Designing a minibinder for a bacterial methylated-DNA–[protein]-cysteine S-methyltransferase

The binder covers a patch of helices and loops on this bacterial methyltransferase, a surface that mixes aromatic rings, arginines and exposed backbone. All structures and binding effects here come from a prediction model, not from laboratory tests.

Target sequence: MDRSFDERVWQAVAQIPPGRLATYGQIAEAIGAYGCARQVGWALRRLPLPSEVPWQRVVNAKGCISLSLSREGSDWMQRDLLIAEGIPVDAQGRLPLAEFRWSPGASCGG

Starting binder, 67 residues: QRRFTEEQLRAFYRYRLRQFVIENGGRGFDREDYEDFEFDLEDLVDLSLLLEQPEGRAEFEAFLAAQ

Co-folded model of the target and the binder:
């Protein structure tokens, strides 16, 4: 019942559908932790690998792969995983965030 | 007043990061993550969302008063 911040982050990230992206700020908001976008990134760095949690689907708000997310600096791994899901990532790590951004359960009253 | 400087915002954001590290035991965090990071536009957006919340604004004002 007493879930840690890391576990709450991981569970929220687990909800991101294949082929969709969320920002660190979106995850922070989803767990009610406003102003915690960097702490979300820290929680993802602590994710034990291998994992079914789709950490690759979380990107910065600029639509770029963030090197600070990787425990090993493996931005190439994140890029390859996203491309395999059908999300284009260019040679500079840029991607079309607006096209693939996840809208979790939001209604028009949202 | 309603005027907040970038210096005040950066200090508050760093304070919150440091408090998070303390609340999580203090060990296993790199000092650069909370003491020596580059405060950027995404941090400002993140902070602005917090300050739109009444509780977040109150936290900021309490922080400033304690300076």

All mutations are in the binder. Each mutant is compared with the parent sequence, the best design so far, which stays unless a replacement is stated.

1. Q: What does Phe20Leu/Leu49Ala do? A: It gives a large predicted loss. Phe20, in the first helix, rests against target Phe5, Gln39 and Trp42, while Leu49, in the third, only grazes target Tyr34. The mutant cannot be placed reliably, but losing the aromatic ring is the likelier cause.

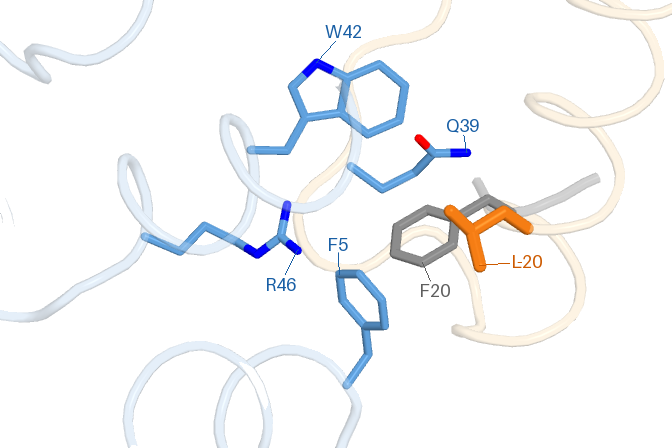
Phe20Leu laid onto the parent's pose near target Phe5, Gln39 and Trp42, with the old side chain gray, the new one orange and target residues blue. Only one of the repeated predictions is pictured each time, with dashes for its possible hydrogen bonds; the text follows the consensus of the predictions, so the two can differ.

2. Q: How does Asp33Met/Asp46Trp fare? A: It is a far poorer predicted binder. Asp33, in the second helix, forms a salt bridge with target Arg45, and Asp46, in the third, hydrogen-bonds to the backbone of target Ala37. Neither replacement can accept such bonds well, which may explain why no dependable pose emerges.

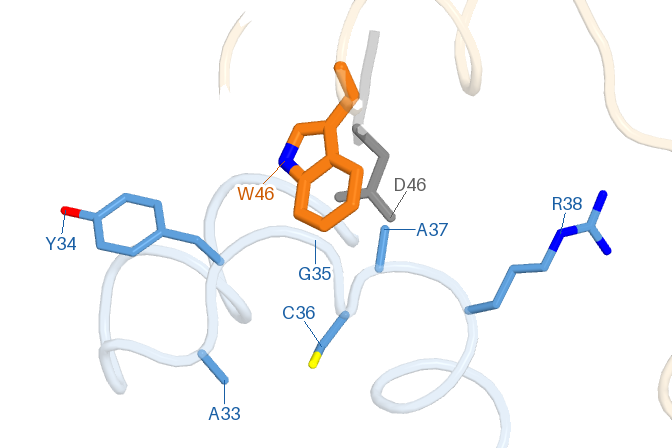
Asp46Trp laid onto the parent's pose, beside target Gly35, Cys36 and Ala37.

3. Q: What comes of Asn24His/Asp33Glu? A: This mutant is a better predicted binder and becomes the parent sequence. Glu33 keeps the contact with target Trp42 and the salt bridge to target Arg45. His24 brushes target Phe5 and Arg46, where asparagine had no lasting contact. Either small change could be responsible.

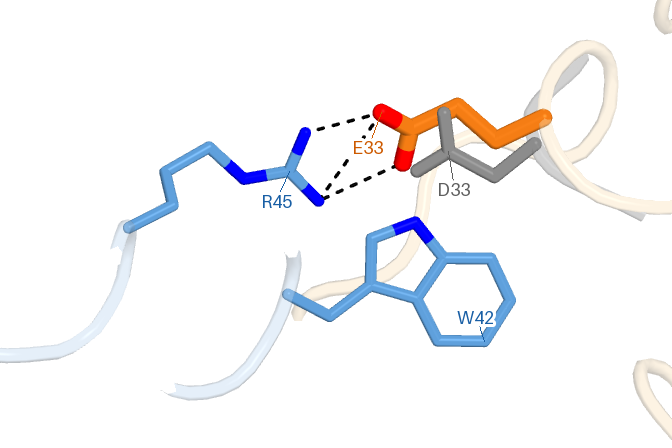
Asp33Glu with target Trp42 and Arg45.

4. Q: What about Phe29Asp/Glu42Asp? A: The pair is predicted to diminish binding sharply. Loop residue Phe29 lies against target Trp42 and Arg46, and aspartate abandons both. In the third helix, the shorter Asp42 trades a hydrogen bond to the backbone of target Ala61 for a salt bridge with target Lys62, apparently too little compensation.

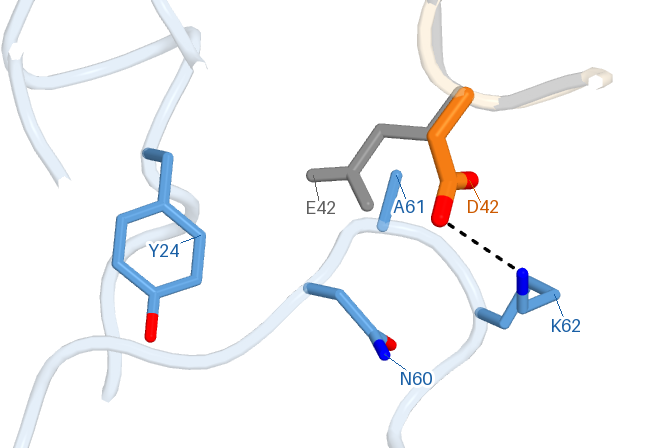
Glu42Asp with target Asn60, Ala61 and Lys62.

5. Q: What is the effect of Val45Glu/Leu49Ala? A: It is predicted to boost binding, and both mutations are carried forward. Glu45 newly grazes target Ala61, and Ala49 lightly touches target Glu29 and Tyr34. Such faint contacts do not explain the gain, but the tolerance of Ala49 strengthens the suspicion against Phe20Leu in mutant 1.

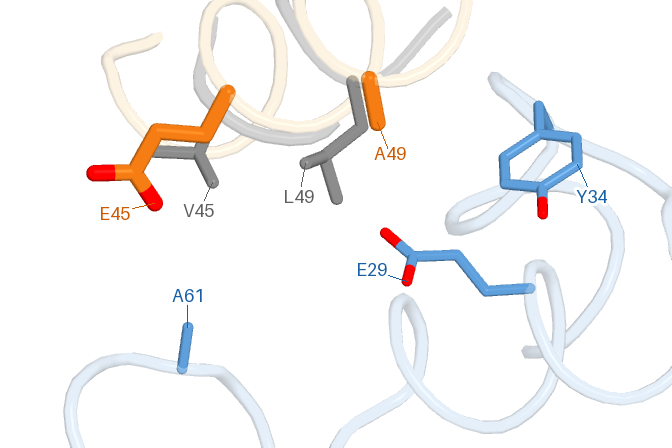
Leu49Ala and Val45Glu with target Glu29, Tyr34 and Ala61.

6. Q: How does Phe29Val/Glu52Arg compare? A: It brings a predicted gain and becomes the parent sequence. Val29 still meets target Trp42 but leaves target Arg46, which binder Arg27 now engages through packing and a backbone hydrogen bond, despite their like charges. Arg52 has no lasting target contact. The smaller valine may let the loop settle differently, though its effect is not isolated.

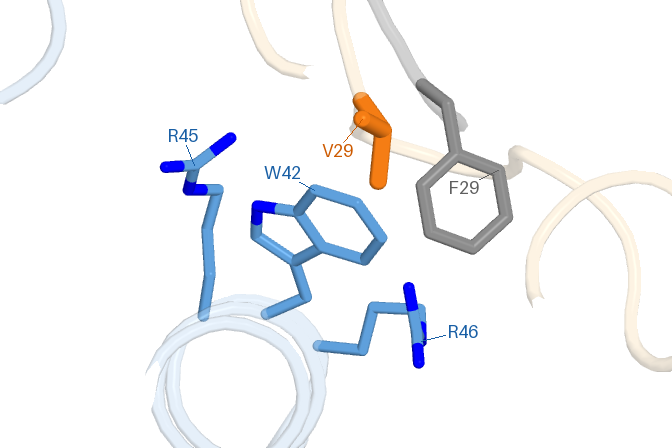
Phe29Val with target Trp42, Arg45 and Arg46.

7. Q: And Val29Leu/Asp46Asn? A: The result is a large predicted loss. Leu29 still touches target Trp42, but binder Arg27 loses its bond to target Arg46. Asn46 bonds to the backbone of target Gly35 instead of Cys36 and Ala37, and binder Arg16 loses its bond to that glycine. A carboxylate probably suits this backbone better than a neutral amide.

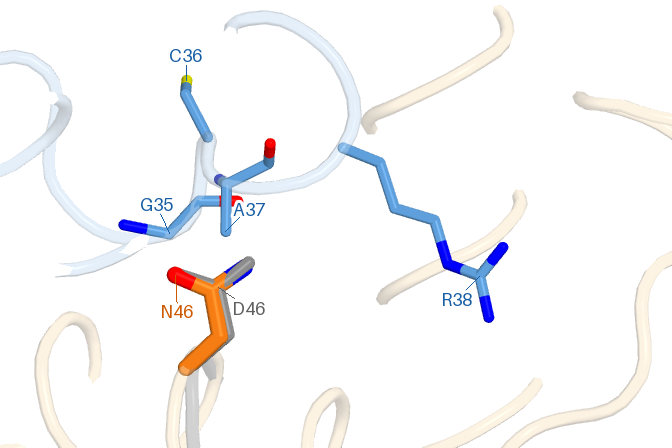
Asp46Asn with target Gly35, Cys36 and Ala37.

8. Q: What happens with Glu33Asp/Asp46Glu? A: This is a poorer predicted binder. Asp33 keeps the salt bridge to target Arg45 but lacks the hydrogen bond Glu33 now makes to target Trp42. Glu46 keeps the bonds to target Cys36 and Ala37, yet binder Arg16 again parts from target Gly35. Length seems to matter as well as charge.

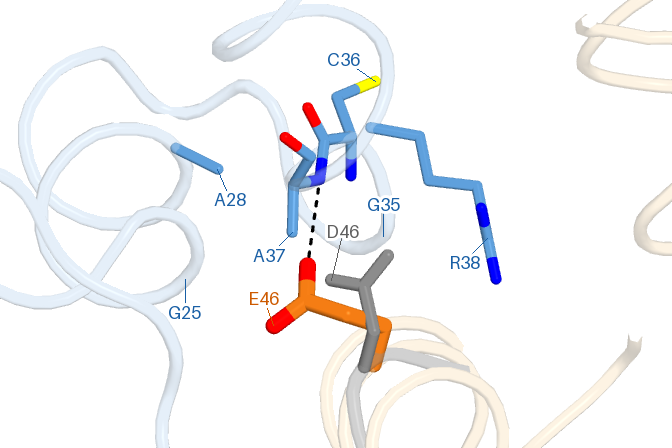
Asp46Glu with target Gly35, Cys36 and Ala37.

9. Q: What does Arg27Tyr/Glu45Met change? A: Predicted binding is about the same, so the parent sequence stays. Tyr27 replaces a salt bridge to target Asp6 with a hydrogen bond, adds packing on target Trp42 and Ala43, and keeps the backbone bond to target Arg46. Met45 drifts from target Ala61, and binder Gly28 loses its backbone bond to target Arg45. These changes may cancel.

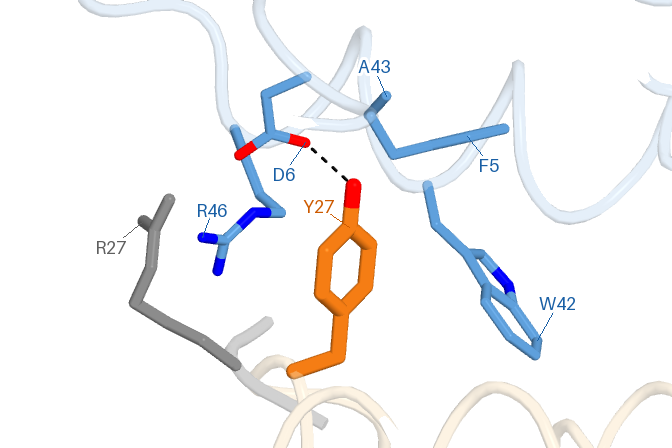
Arg27Tyr with target Asp6, Trp42, Ala43 and Arg46.

10. Q: Where does Leu17Trp/Leu50Asp lead? A: To a large predicted loss. Leu17, in the first helix, nestles among target Arg38, Gln39 and Trp42, and Leu50, in the third, covers target Tyr34. With no reliable pose, crowding by tryptophan and a charge against the tyrosine ring are only plausible causes.

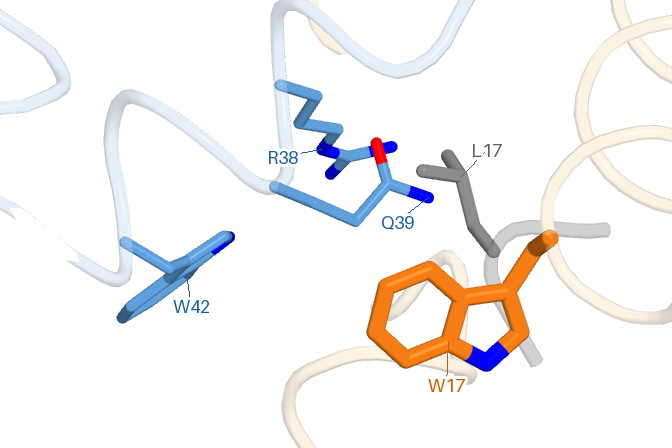
Leu17Trp with target Arg38, Gln39 and Trp42.

11. Q: How does Leu17Ile/Asp46Val perform? A: It is predicted to diminish binding greatly. Ile17 only skims the target residues that leucine presses against, suggesting that shape matters here. Val46 stays against target Gly35 and Ala37, but its side chain cannot hydrogen-bond to their loop. Binder Tyr13 also leaves target Arg38.

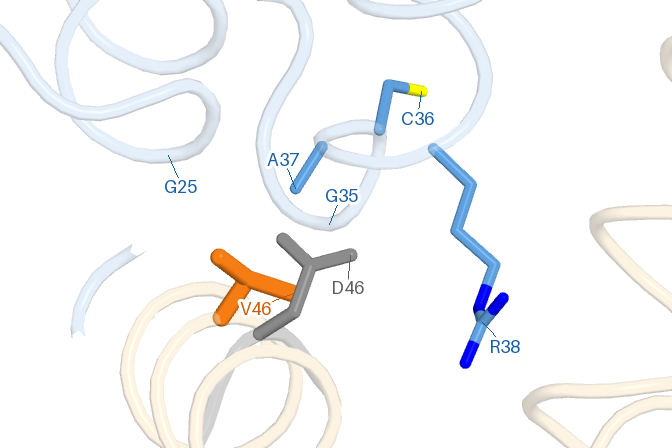
Asp46Val with target Gly35, Cys36 and Ala37.

12. Q: What follows from Phe20Asn/Glu33Trp? A: The mutant is a poorer predicted binder. Asn20 still touches target Gln39 and Trp42 but no longer reaches Phe5. Trp33 lies against target Trp42 and Arg45 without glutamate's hydrogen bond or salt bridge. Either loss could account for the drop.

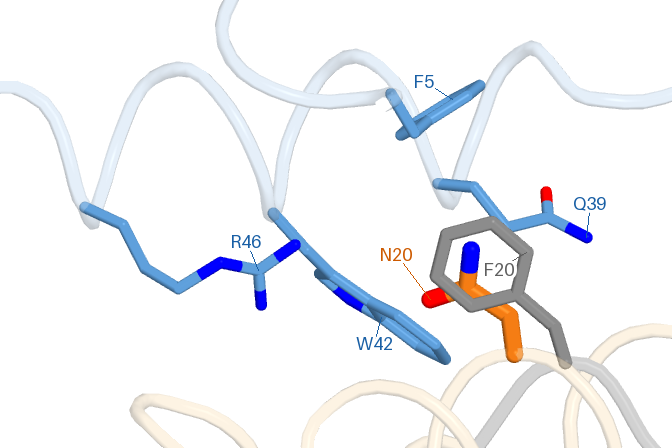
Phe20Asn with target Phe5, Gln39 and Trp42.

13. Q: What does Val21Ala/Glu33Arg yield? A: A far poorer predicted binder. Ala21, in the first helix, loses valine's contact with target Trp42, and Arg33 hardly reaches that ring. The salt bridge to target Arg45 is gone, and a positive charge is probably unwelcome beside it.

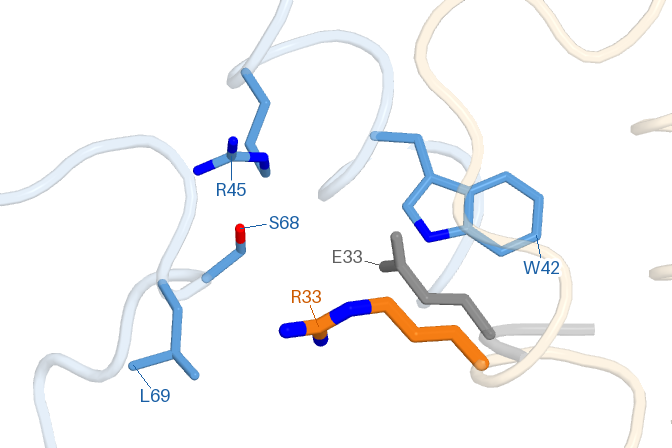
Glu33Arg with target Trp42 and Arg45.

14. Q: How about Tyr13Ala/Asp43Ser? A: The predicted loss is large. Both mutations affect target Arg38: Ala13, in the first helix, gives up tyrosine's packing against it, while Ser43, in the third, offers a hydrogen bond in place of a salt bridge. This arginine appears to need close enclosure, a countercharge or both.

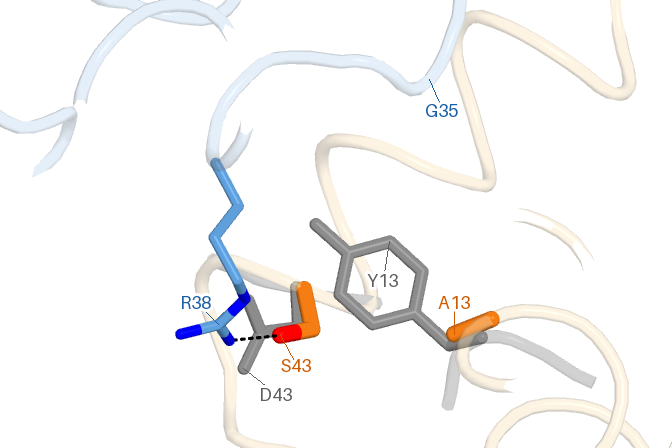
Asp43Ser and Tyr13Ala with target Gly35 and Arg38.

15. Q: What results from Glu42Thr/Leu50Gln? A: It is predicted to diminish binding severely. Thr42 touches target Ala61 and Lys62 but lacks glutamate's bond to the Ala61 backbone. Gln50 leaves target Tyr34 for Gly25 and Glu29. The whole binder shifts, pulling its Tyr13 and Leu17 off target Arg38, so the original residues may help fix the pose.

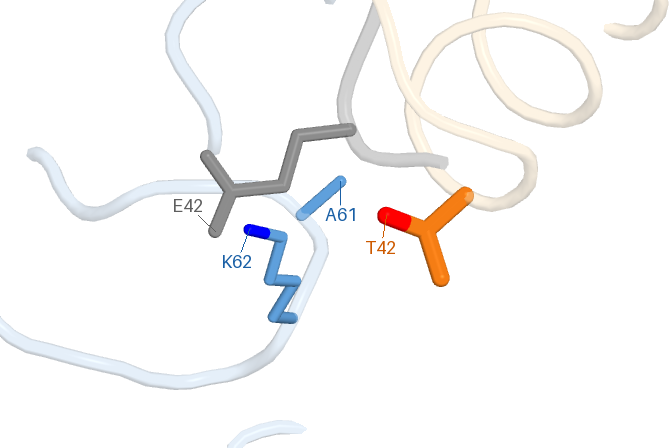
Glu42Thr with target Ala61 and Lys62, the old binder laid onto the new pose.

16. Q: What does Phe37Ala/Leu50His do? A: Predicted binding is essentially unchanged, and the parent sequence stays. Ala37, in a loop, keeps only a trace of phenylalanine's contact with target Arg38. His50 still covers target Tyr34 and adds a hydrogen bond to its backbone. Both may be harmless, or one may offset the other.

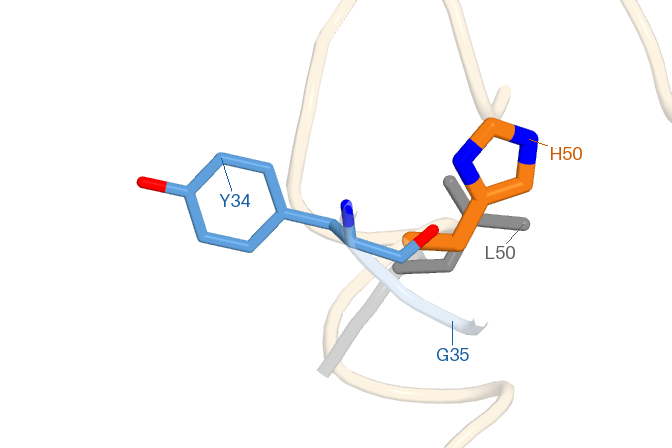
Leu50His with target Tyr34 and Gly35.

17. Q: How does Asp43Glu/Ala49Leu fare? A: It gives a predicted loss. Glu43 keeps the salt bridge to target Arg38, and Leu49 presses more fully on target Glu29 and Tyr34. However, binder Tyr13 leaves target Arg38 and binder Arg16 loses its bond to target Gly35. The larger side chains may nudge the first helix out of place.

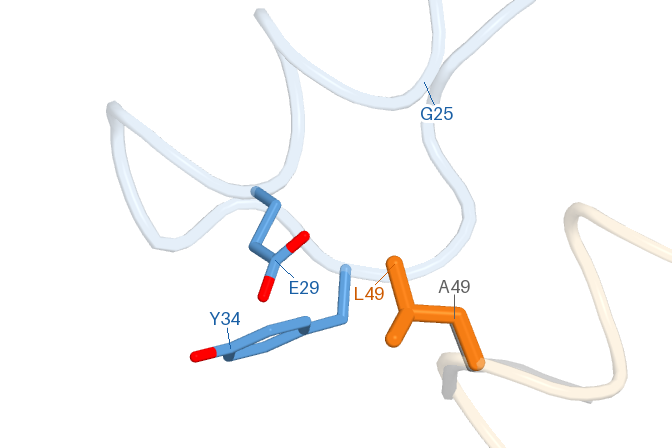
Ala49Leu with target Gly25, Glu29 and Tyr34.

The best design is mutant 6, a far better predicted binder than the start, with a confidently modelled interface. It carries Asn24His/Phe29Val/Asp33Glu/Val45Glu/Leu49Ala/Glu52Arg.

Final sequence: QRRFTEEQLRAFYRYRLRQFVIEHGGRGVDREEYEDFEFDLEDLEDLSALLRQPEGRAEFEAFLAAQ

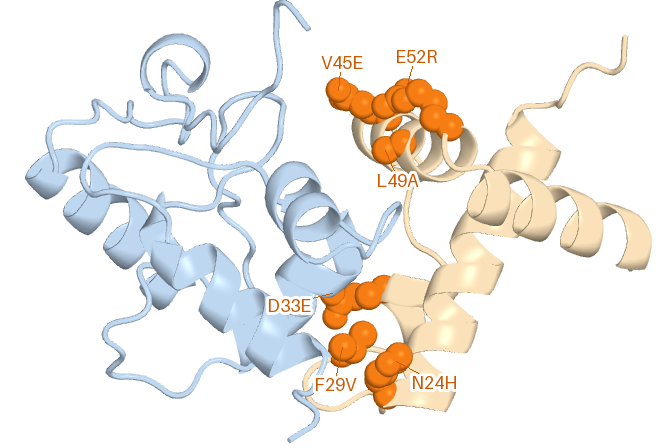
The final complex, with the target pale blue, the binder pale orange and side chains that differ from the start as orange spheres.

What does this target want from a binder? Since mutations came in pairs, preferences at single positions are inferences. The predictions favor nonpolar packing around target Trp42, from binder Leu17, Phe20, Val21 and Val29, with Glu33 bonding to that tryptophan and pairing with target Arg45. At target Arg38, they favor packing by binder Tyr13 and Leu17 and a countercharge from Asp43.

Exposed target backbone calls for polar partners of matching length: binder Asp46 at Cys36 and Ala37, binder Glu42 at Ala61, and binder Arg16 at Tyr34 and Gly35. Binder position 50 should cover target Tyr34, with leucine or histidine, while alanine suffices at 49 and either arginine or tyrosine serves at 27.

The predictions argue against reshaping Leu17, shrinking Tyr13, Phe20 or Val21, placing aspartate at 29 or 50, and altering the charge or length of the acids at 33, 42, 43 and 46.